Substitutions in a minibinder against a Pseudonocardia PadR family transcriptional regulator

Target sequence, possibly a single domain of the regulator: MMRSYVQAHLDLLLLAAIRAEPGDGAAVIRHLRERSGGKFAPSSQRVYAALHHLERNRLVERYPEPRRYTLTNSGRRSLEMKRKELDSFVAGVHAVLGQGGAKARPTRAPAASPGSRSPRRG

Starting binder, 82 residues: SKILITKKQLLKLARPIYDILVKNFSDDDFDFGTDEDGLSSFVYYLDHLADELAEESDEEGDDDDEEVDLEEVFESILRMLQ

Modelled complex:
Amino acid sequence: MMRSYVQAHLDLLLLAAIRAEPGDGAAVIRHLRERSGGKFAPSSQRVYAALHHLERNRLVERYPEPRRYTLTNSGRRSLEMKRKELDSFVAGVHAVLGQGGAKARPTRAPAASPGSRSPRRG
Amino acid sequence: SKILITKKQLLKLARPIYDILVKNFSDDDFDFGTDEDGLSSFVYYLDHLADELAEESDEEGDDDDEEVDLEEVFESILRMLQ
Repeated sequence: MMRSYVQAHLDLLLLAAIRAEPGDGAAVIRHLRERSGGKFAPSSQRVYAALHHLERNRLVERYPEPRRYTLTNSGRRSLEMKRKELDSFVAGVHAVLGQGGAKARPTRAPAASPGSRSPRRG
Repeated sequence: SKILITKKQLLKLARPIYDILVKNFSDDDFDFGTDEDGLSSFVYYLDHLADELAEESDEEGDDDDEEVDLEEVFESILRMLQ
């Protein structure tokens, strides 16, 4: 069951793991497992197929010493876009589910909350 | 007894190994894809496997002529199929 969600977001997860901890394929798999508390354990087959795809699309590149993946500029932009899209989706899901009872304040954002100094007439 | 094979020789065997695995295992068990992208992803996996096995020696890491133990290669492939 969890496997379907991991598979659907595998590109995002791999890009995030590589940015956080550049390493080889085994290190990337270990990173996902450890950071998720074991929840994200995609098969090696799927991870290597996805890494191959990311490299062909020039989102990651391999270096030989030490052997590791790193993100390209395009990879960093793709990660940022995918992260924002996921955050937006999760927020929408929580809104539909009525998340958190009354503690989640509606988004009537305070209009002119003073955040700091702003003396223009200085 | 050990059977030593170079990385270059191993990668030349990728197509016949891939074809056998696709024919004899279901997509649930072996799934790099079944099209031509699947073969190149399997080659990609073998390339990484060879590098990992060679790193155990600490002597070399950049040469396609490095040797790996063929039994360890097959054991790793079988473990991947779980």

The site centred on a helical stretch of the target carrying Gln45, Arg46, Tyr48, Ala49, Leu51, His52 and Glu55. It also took in Arg62 and Tyr69 on strands, Asp24, Ser43 and Arg67 in loops, and the helical Gly25 and Ala26. The starting binder met this surface mainly with its second helix and the loop before it. All structures and binding outcomes here were computed, and none was measured.

Design 1 combined Asp29Phe, Tyr44Asp and Glu55Leu, and was predicted to bind far less avidly than the starting binder. Binder Tyr44, on the second helix, had rested against target Tyr48, Leu51, His52 and Tyr69 and hydrogen-bonded to target Glu55 and Tyr69. A short, charged aspartate probably could not fill that space. However, the variant could not be placed reliably on the target, and the other substitutions may have contributed.

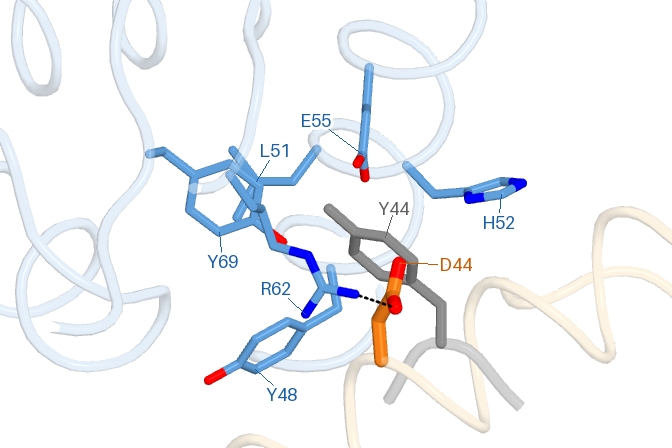
Tyr44Asp among target Tyr48, Leu51, His52, Glu55 and Tyr69, with the old side chain in gray, the new one in orange and target residues in blue. Throughout, dashed lines are the polar contacts of just the one model drawn; the discussion ignores those that don't recur across predictions.

Design 2 carried Tyr45Arg, and its predicted affinity trailed that of the starting binder by a wide margin. Binder Tyr45, also on the second helix, had leaned on target Tyr48. No trustworthy complex emerged with arginine, but a positive charge plausibly suited this packing role poorly, especially at a site already rich in arginines.

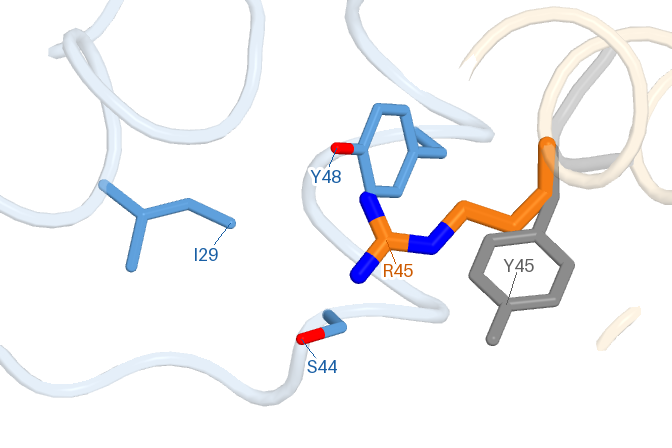
Tyr45Arg laid onto the earlier design's pose, with target Ile29, Ser44 and Tyr48.

Design 3 introduced Ser40His, Ser41Val and Asp51Gln into the second helix, and the prediction was weakened binding. Binder Ser41 had hydrogen-bonded to target His52, and binder Asp51 had formed a salt bridge with target Arg67. Valine lacks a hydroxyl and glutamine lacks a charge, so either could have been costly, though the new binding geometry was uncertain.

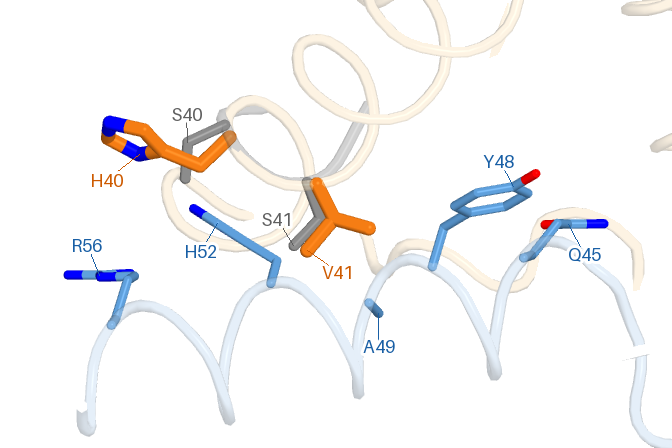
Ser41Val and Ser40His laid onto the earlier design's pose, with target Ala49, His52 and Arg56.

In design 4, according to the prediction, His48Trp made the binder worse at holding the target. The histidine, on the second helix, had fitted against target Tyr48 and Arg62 and hydrogen-bonded to target Tyr69. Tryptophan may have been too bulky to keep that arrangement, although there was no dependable model of the complex to confirm it.

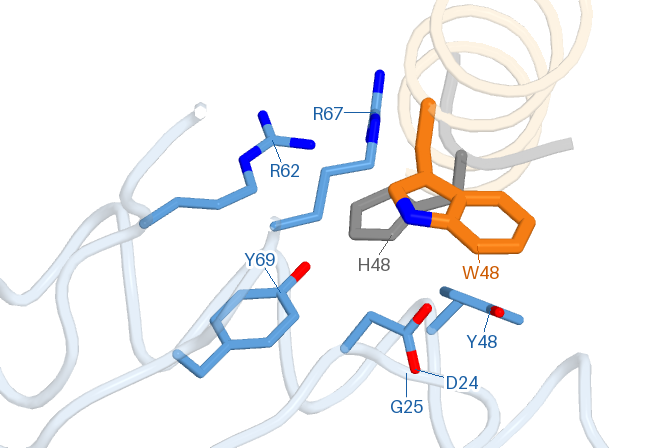
His48Trp with target Tyr48, Arg62, Arg67 and Tyr69.

In design 5, Tyr44Phe, Met80Ala and Leu81Met greatly weakened predicted binding. Phenylalanine lacks the hydroxyl with which binder Tyr44 had bonded to target Glu55 and Tyr69. On the binder's third helix, Met80 had touched target Gln45, while Leu81 had no regular partner. Loss of the hydroxyl was a plausible cause, but it was not isolated, and the variant's placement was unclear.

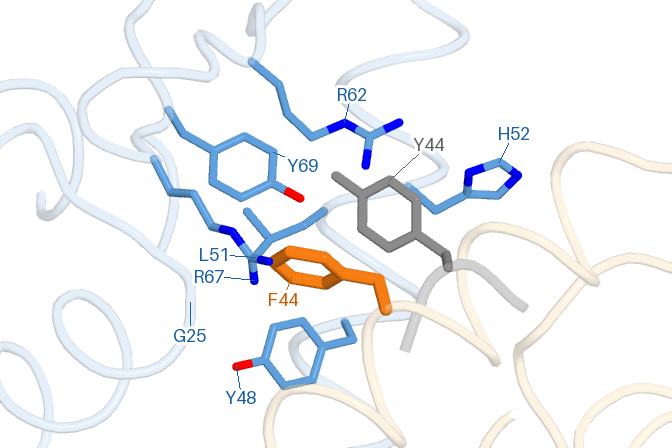
Tyr44Phe with target Tyr48, Leu51, His52 and Tyr69.

Design 6, the Leu4Lys mutant, was expected to bind about as well as the starting binder. Neither side chain at this position on the binder's first strand touched the target consistently. Elsewhere, the backbone hydrogen bond between binder Asp31 and target Gln45 disappeared without evident cost. The starting binder remained the best design so far.

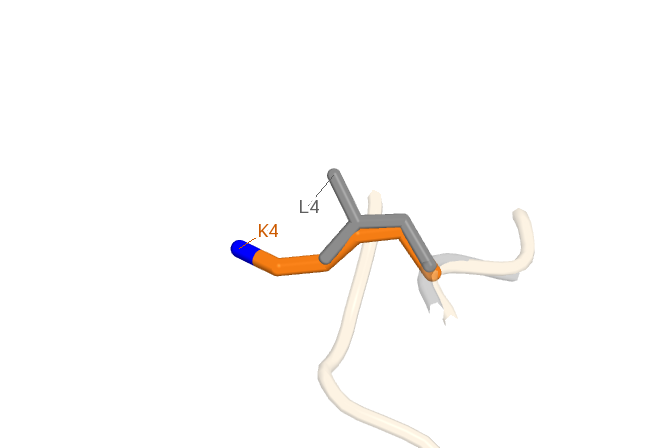
Leu4Lys, with the old binder laid onto the new pose and no target residue near enough to draw.

Design 7 paired Ser41Asp with Glu55Asp on the second helix, and its predicted affinity exceeded that of the starting binder. Binder Asp41 kept the serine's contact with target Ala49 and its hydrogen bond to target His52. Binder Glu55 had sat near the like charge of target Asp24, whereas the shorter Asp55 formed a salt bridge with target Arg67. Binder Asp31 also settled against target Gln45 and Arg46. Trading repulsion for attraction probably helped, though neither substitution was tested alone. Both were carried forward.

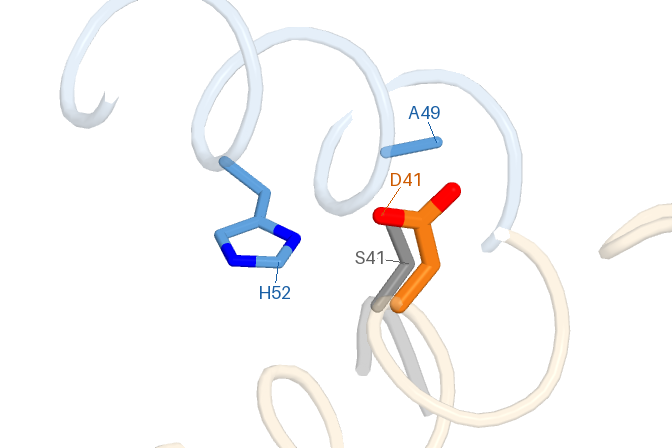
Ser41Asp with target Ala49 and His52.

For design 8, Asp29Trp, the computed call was weaker binding than the best design so far. This binder loop position hydrogen-bonded to target Gln45 through its backbone both before and after, so the contacts did not explain the decline. Asp29 was retained.

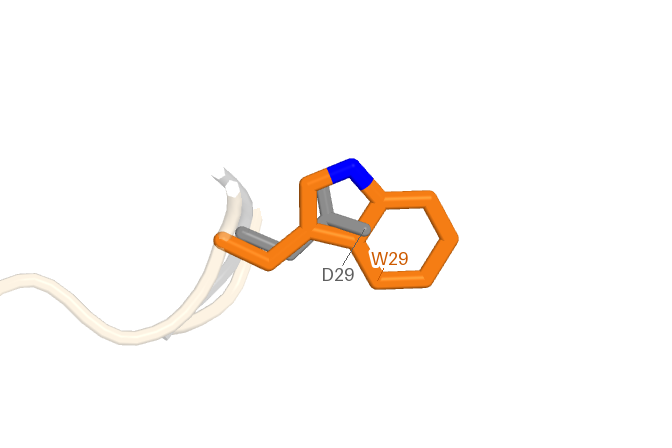
Asp29Trp, with no target residue within drawing range.

In design 9, according to the prediction, Asp31Glu made the binder far better at holding the target. The glutamate kept this loop position's backbone hydrogen bond to target Gln45, its packing against target Gln45 and Arg46, and its salt bridge with that arginine. It added a hydrogen bond to target Ser43, and neighbouring binder Phe32 came to rest on target Ala49. The extra methylene apparently let the carboxylate reach a new partner without giving up the old one. This became the best design so far.

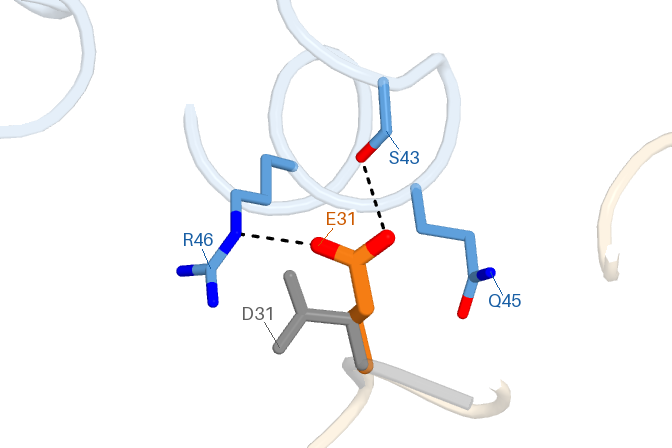
Asp31Glu with target Ser43, Gln45 and Arg46.

In design 10, Glu31Arg sharply weakened predicted binding. The arginine preserved the backbone hydrogen bond and the packing, but lost the salt bridge with target Arg46 and the hydrogen bond to target Ser43. It also brought a positive charge close to target Arg3. Together with design 9, this suggested that length helped here when it delivered a negative charge. Glu31 stayed.

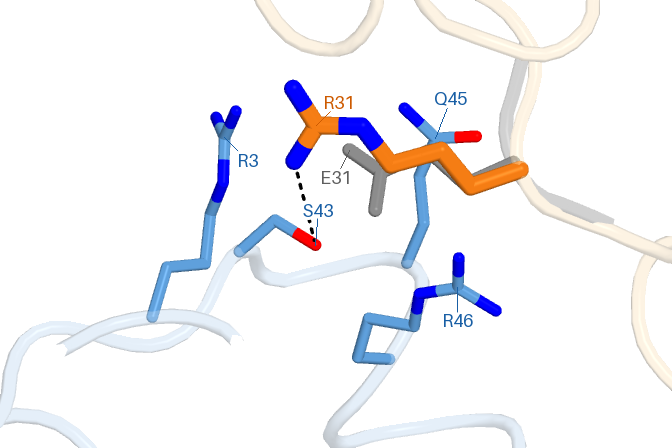
Glu31Arg with target Arg3, Ser43, Gln45 and Arg46.

Design 11, with Tyr45Met, His48Asn and Asp63Gly, was predicted to bind more avidly than the best design so far. Binder Met45 still lay against target Tyr48, suggesting that an aromatic ring was not required. Binder Asn48 gave up the histidine's contacts with target Arg62, but still touched target Tyr48 and hydrogen-bonded to target Tyr69. Binder loop position 63 had no lasting partner in either form.

Elsewhere, binder Tyr44 gained packing with target Glu55, binder Glu52 bonded to the backbone of target Ala26, and binder Glu66 formed a salt bridge with target Arg67, while binder Met80 lost its packing with target Gln45. The gain may have come from this broader adjustment and could not be assigned to one substitution. All three were carried forward.

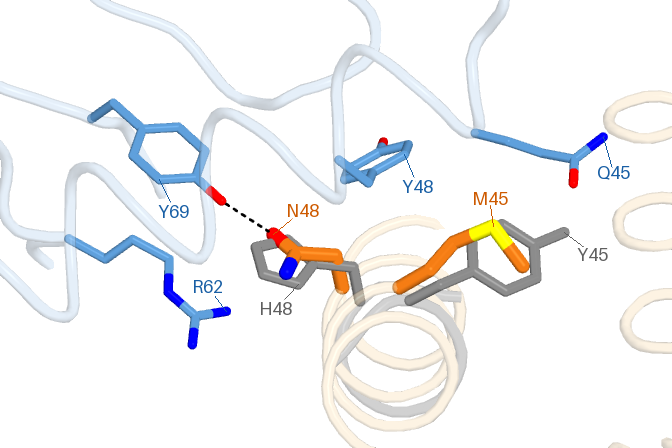
His48Asn and Tyr45Met with target Gln45, Tyr48, Arg62 and Tyr69.

Design 12 carried Asn48Val and Glu52Ser, and its modelled affinity trailed that of the best design so far. Valine touched target Tyr48 and Arg62 but could not hydrogen-bond to target Tyr69. Binder Glu52, on the second helix, had bonded to target Tyr48 and the backbone of target Gly25 and Ala26, and the short serine kept none of these bonds. Binder Tyr44 also lost contact with target Tyr48. These losses seemed to outweigh any relief from removing a negative charge near target Asp24, and neither substitution was kept.

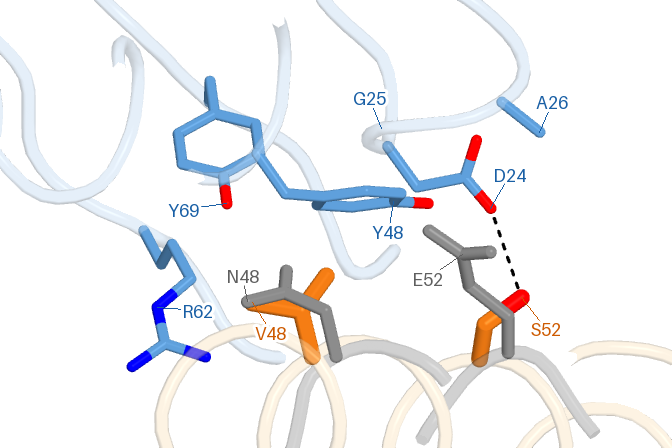
Asn48Val and Glu52Ser with target Asp24, Gly25, Ala26, Tyr48 and Tyr69.

For design 13, Ser40Glu, the prediction was essentially unchanged binding. The serine, on the second helix, had only grazed target His52, whereas the glutamate formed a salt bridge with target Arg56. Such a pair may repay little more than the cost of taking its charges out of water. The substitution was not adopted.

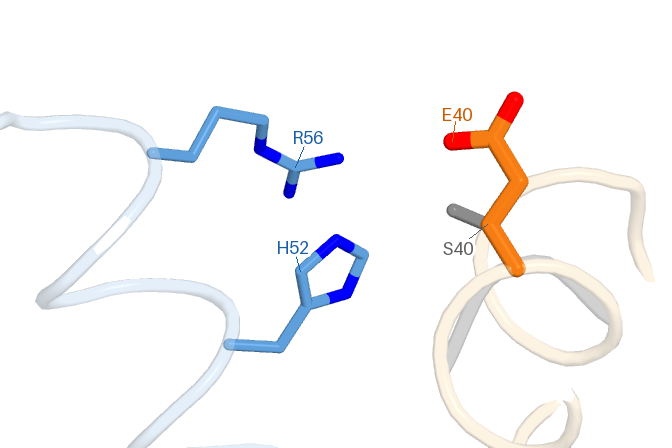
Ser40Glu with target His52 and Arg56.

In design 14, according to the prediction, Phe30Leu, Tyr44Phe and Glu66Gln made the binder much worse at holding the target. In the binder's loops, Phe30 had merely brushed target Gln45, and Glu66 had paired with target Arg67. The variant had no well-defined bound position. As in design 5, a large loss accompanied removal of the binder's Tyr44 hydroxyl, which pointed to its bonds with target Glu55 and Tyr69, though again other substitutions were present.

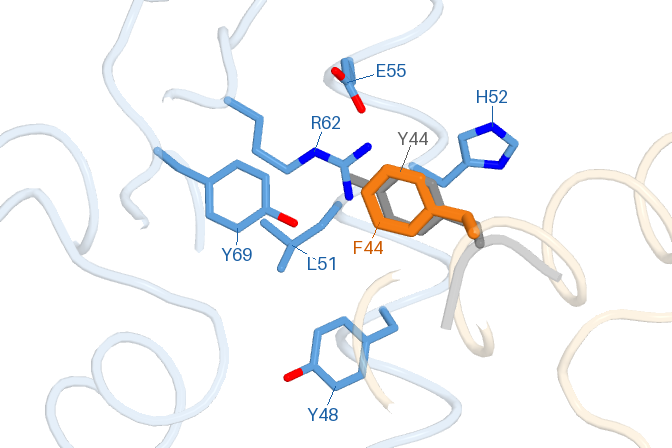
Tyr44Phe with target Tyr48, His52, Glu55, Arg62 and Tyr69.

In design 15, Asp62Tyr and Glu66Gln had no appreciable effect on predicted binding. Binder Tyr62 reached from its loop to target Glu65, where the aspartate had made no stable contact. Binder Gln66 lost the salt bridge with target Arg67, and binder Glu52 lost its bond to target Ala26. Unless the tyrosine compensated, that bridge was dispensable, making Glu66Gln an unlikely main cause of the decline in design 14. Neither substitution was kept.

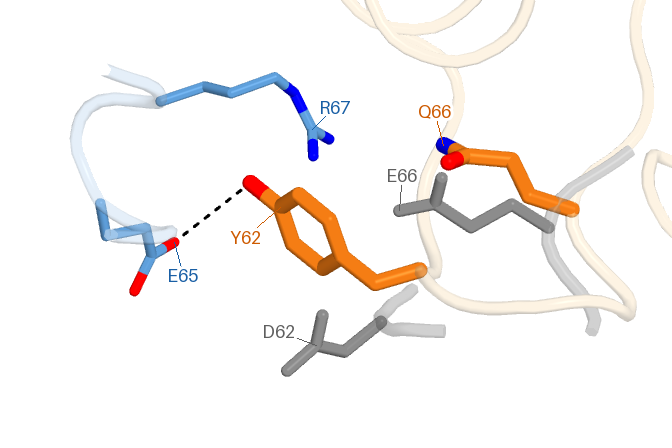
Asp62Tyr and Glu66Gln with target Glu65 and Arg67.

Design 16, the Asp62Ser mutant, was expected to bind much as the best design so far did. Neither residue at this loop position engaged the target persistently. The links from binder Glu52 to target Ala26 and from binder Glu66 to target Arg67 vanished again, further suggesting that they mattered little. Asp62 was retained.

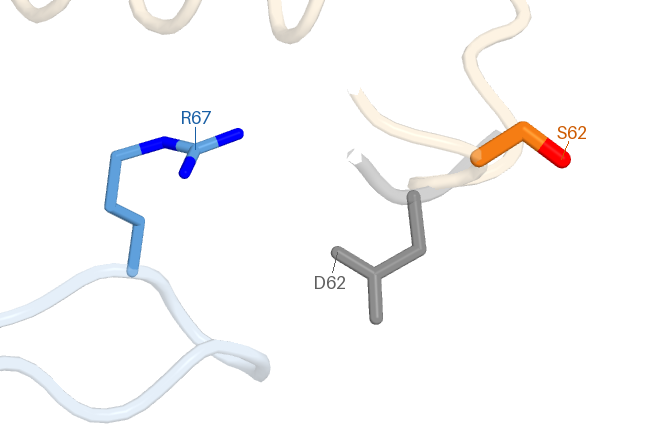
Asp62Ser with target Arg67.

The best design overall was design 11, which carried Asp31Glu, Ser41Asp, Tyr45Met, His48Asn, Glu55Asp and Asp63Gly. It was predicted to bind far better than the starting binder, and its interface was modelled with confidence.

Final binder sequence: SKILITKKQLLKLARPIYDILVKNFSDDDFEFGTDEDGLSDFVYMLDNLADELADESDEEGDGDDEEVDLEEVFESILRMLQ

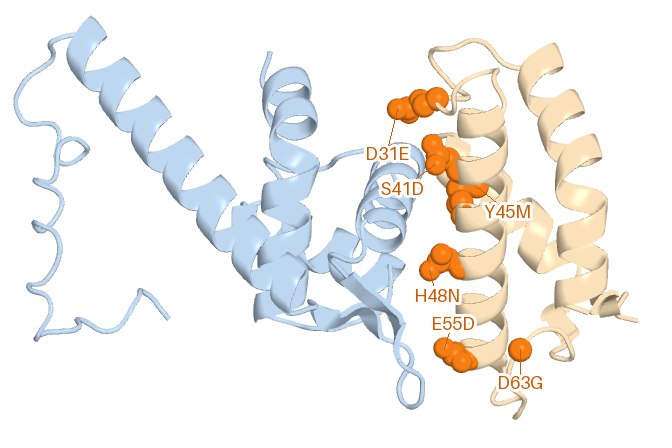
The whole final complex, with the target in pale blue, the binder in pale orange and the side chains that differ from the start as orange spheres.

The predictions favored a binder that surrounded a patch of uncharged side chains with well-placed acids. The clearest single preference was glutamate at binder position 31, long enough to reach target Ser43 while pairing with target Arg46. On the second helix, position 44 appeared to need tyrosine, with its ring against target Tyr48, Leu51 and His52 and its hydroxyl bonded to target Glu55 and Tyr69, although it was never changed alone.

Combined substitutions favored methionine at binder position 45 against target Tyr48, and a compact polar residue such as asparagine at position 48 to bond with target Tyr69. They also favored aspartate at binder position 41 facing target His52, glutamate at 52 reaching target Tyr48 and the Gly25 backbone, and aspartate at 55 pairing with target Arg67.

The predictions argued against arginine at binder positions 31 or 45, tryptophan at 29 or 48, and combinations that removed hydrogen-bonding groups at 41, 44, 48 or 52. Added peripheral contacts from binder positions 40 and 62 brought no clear predicted gain.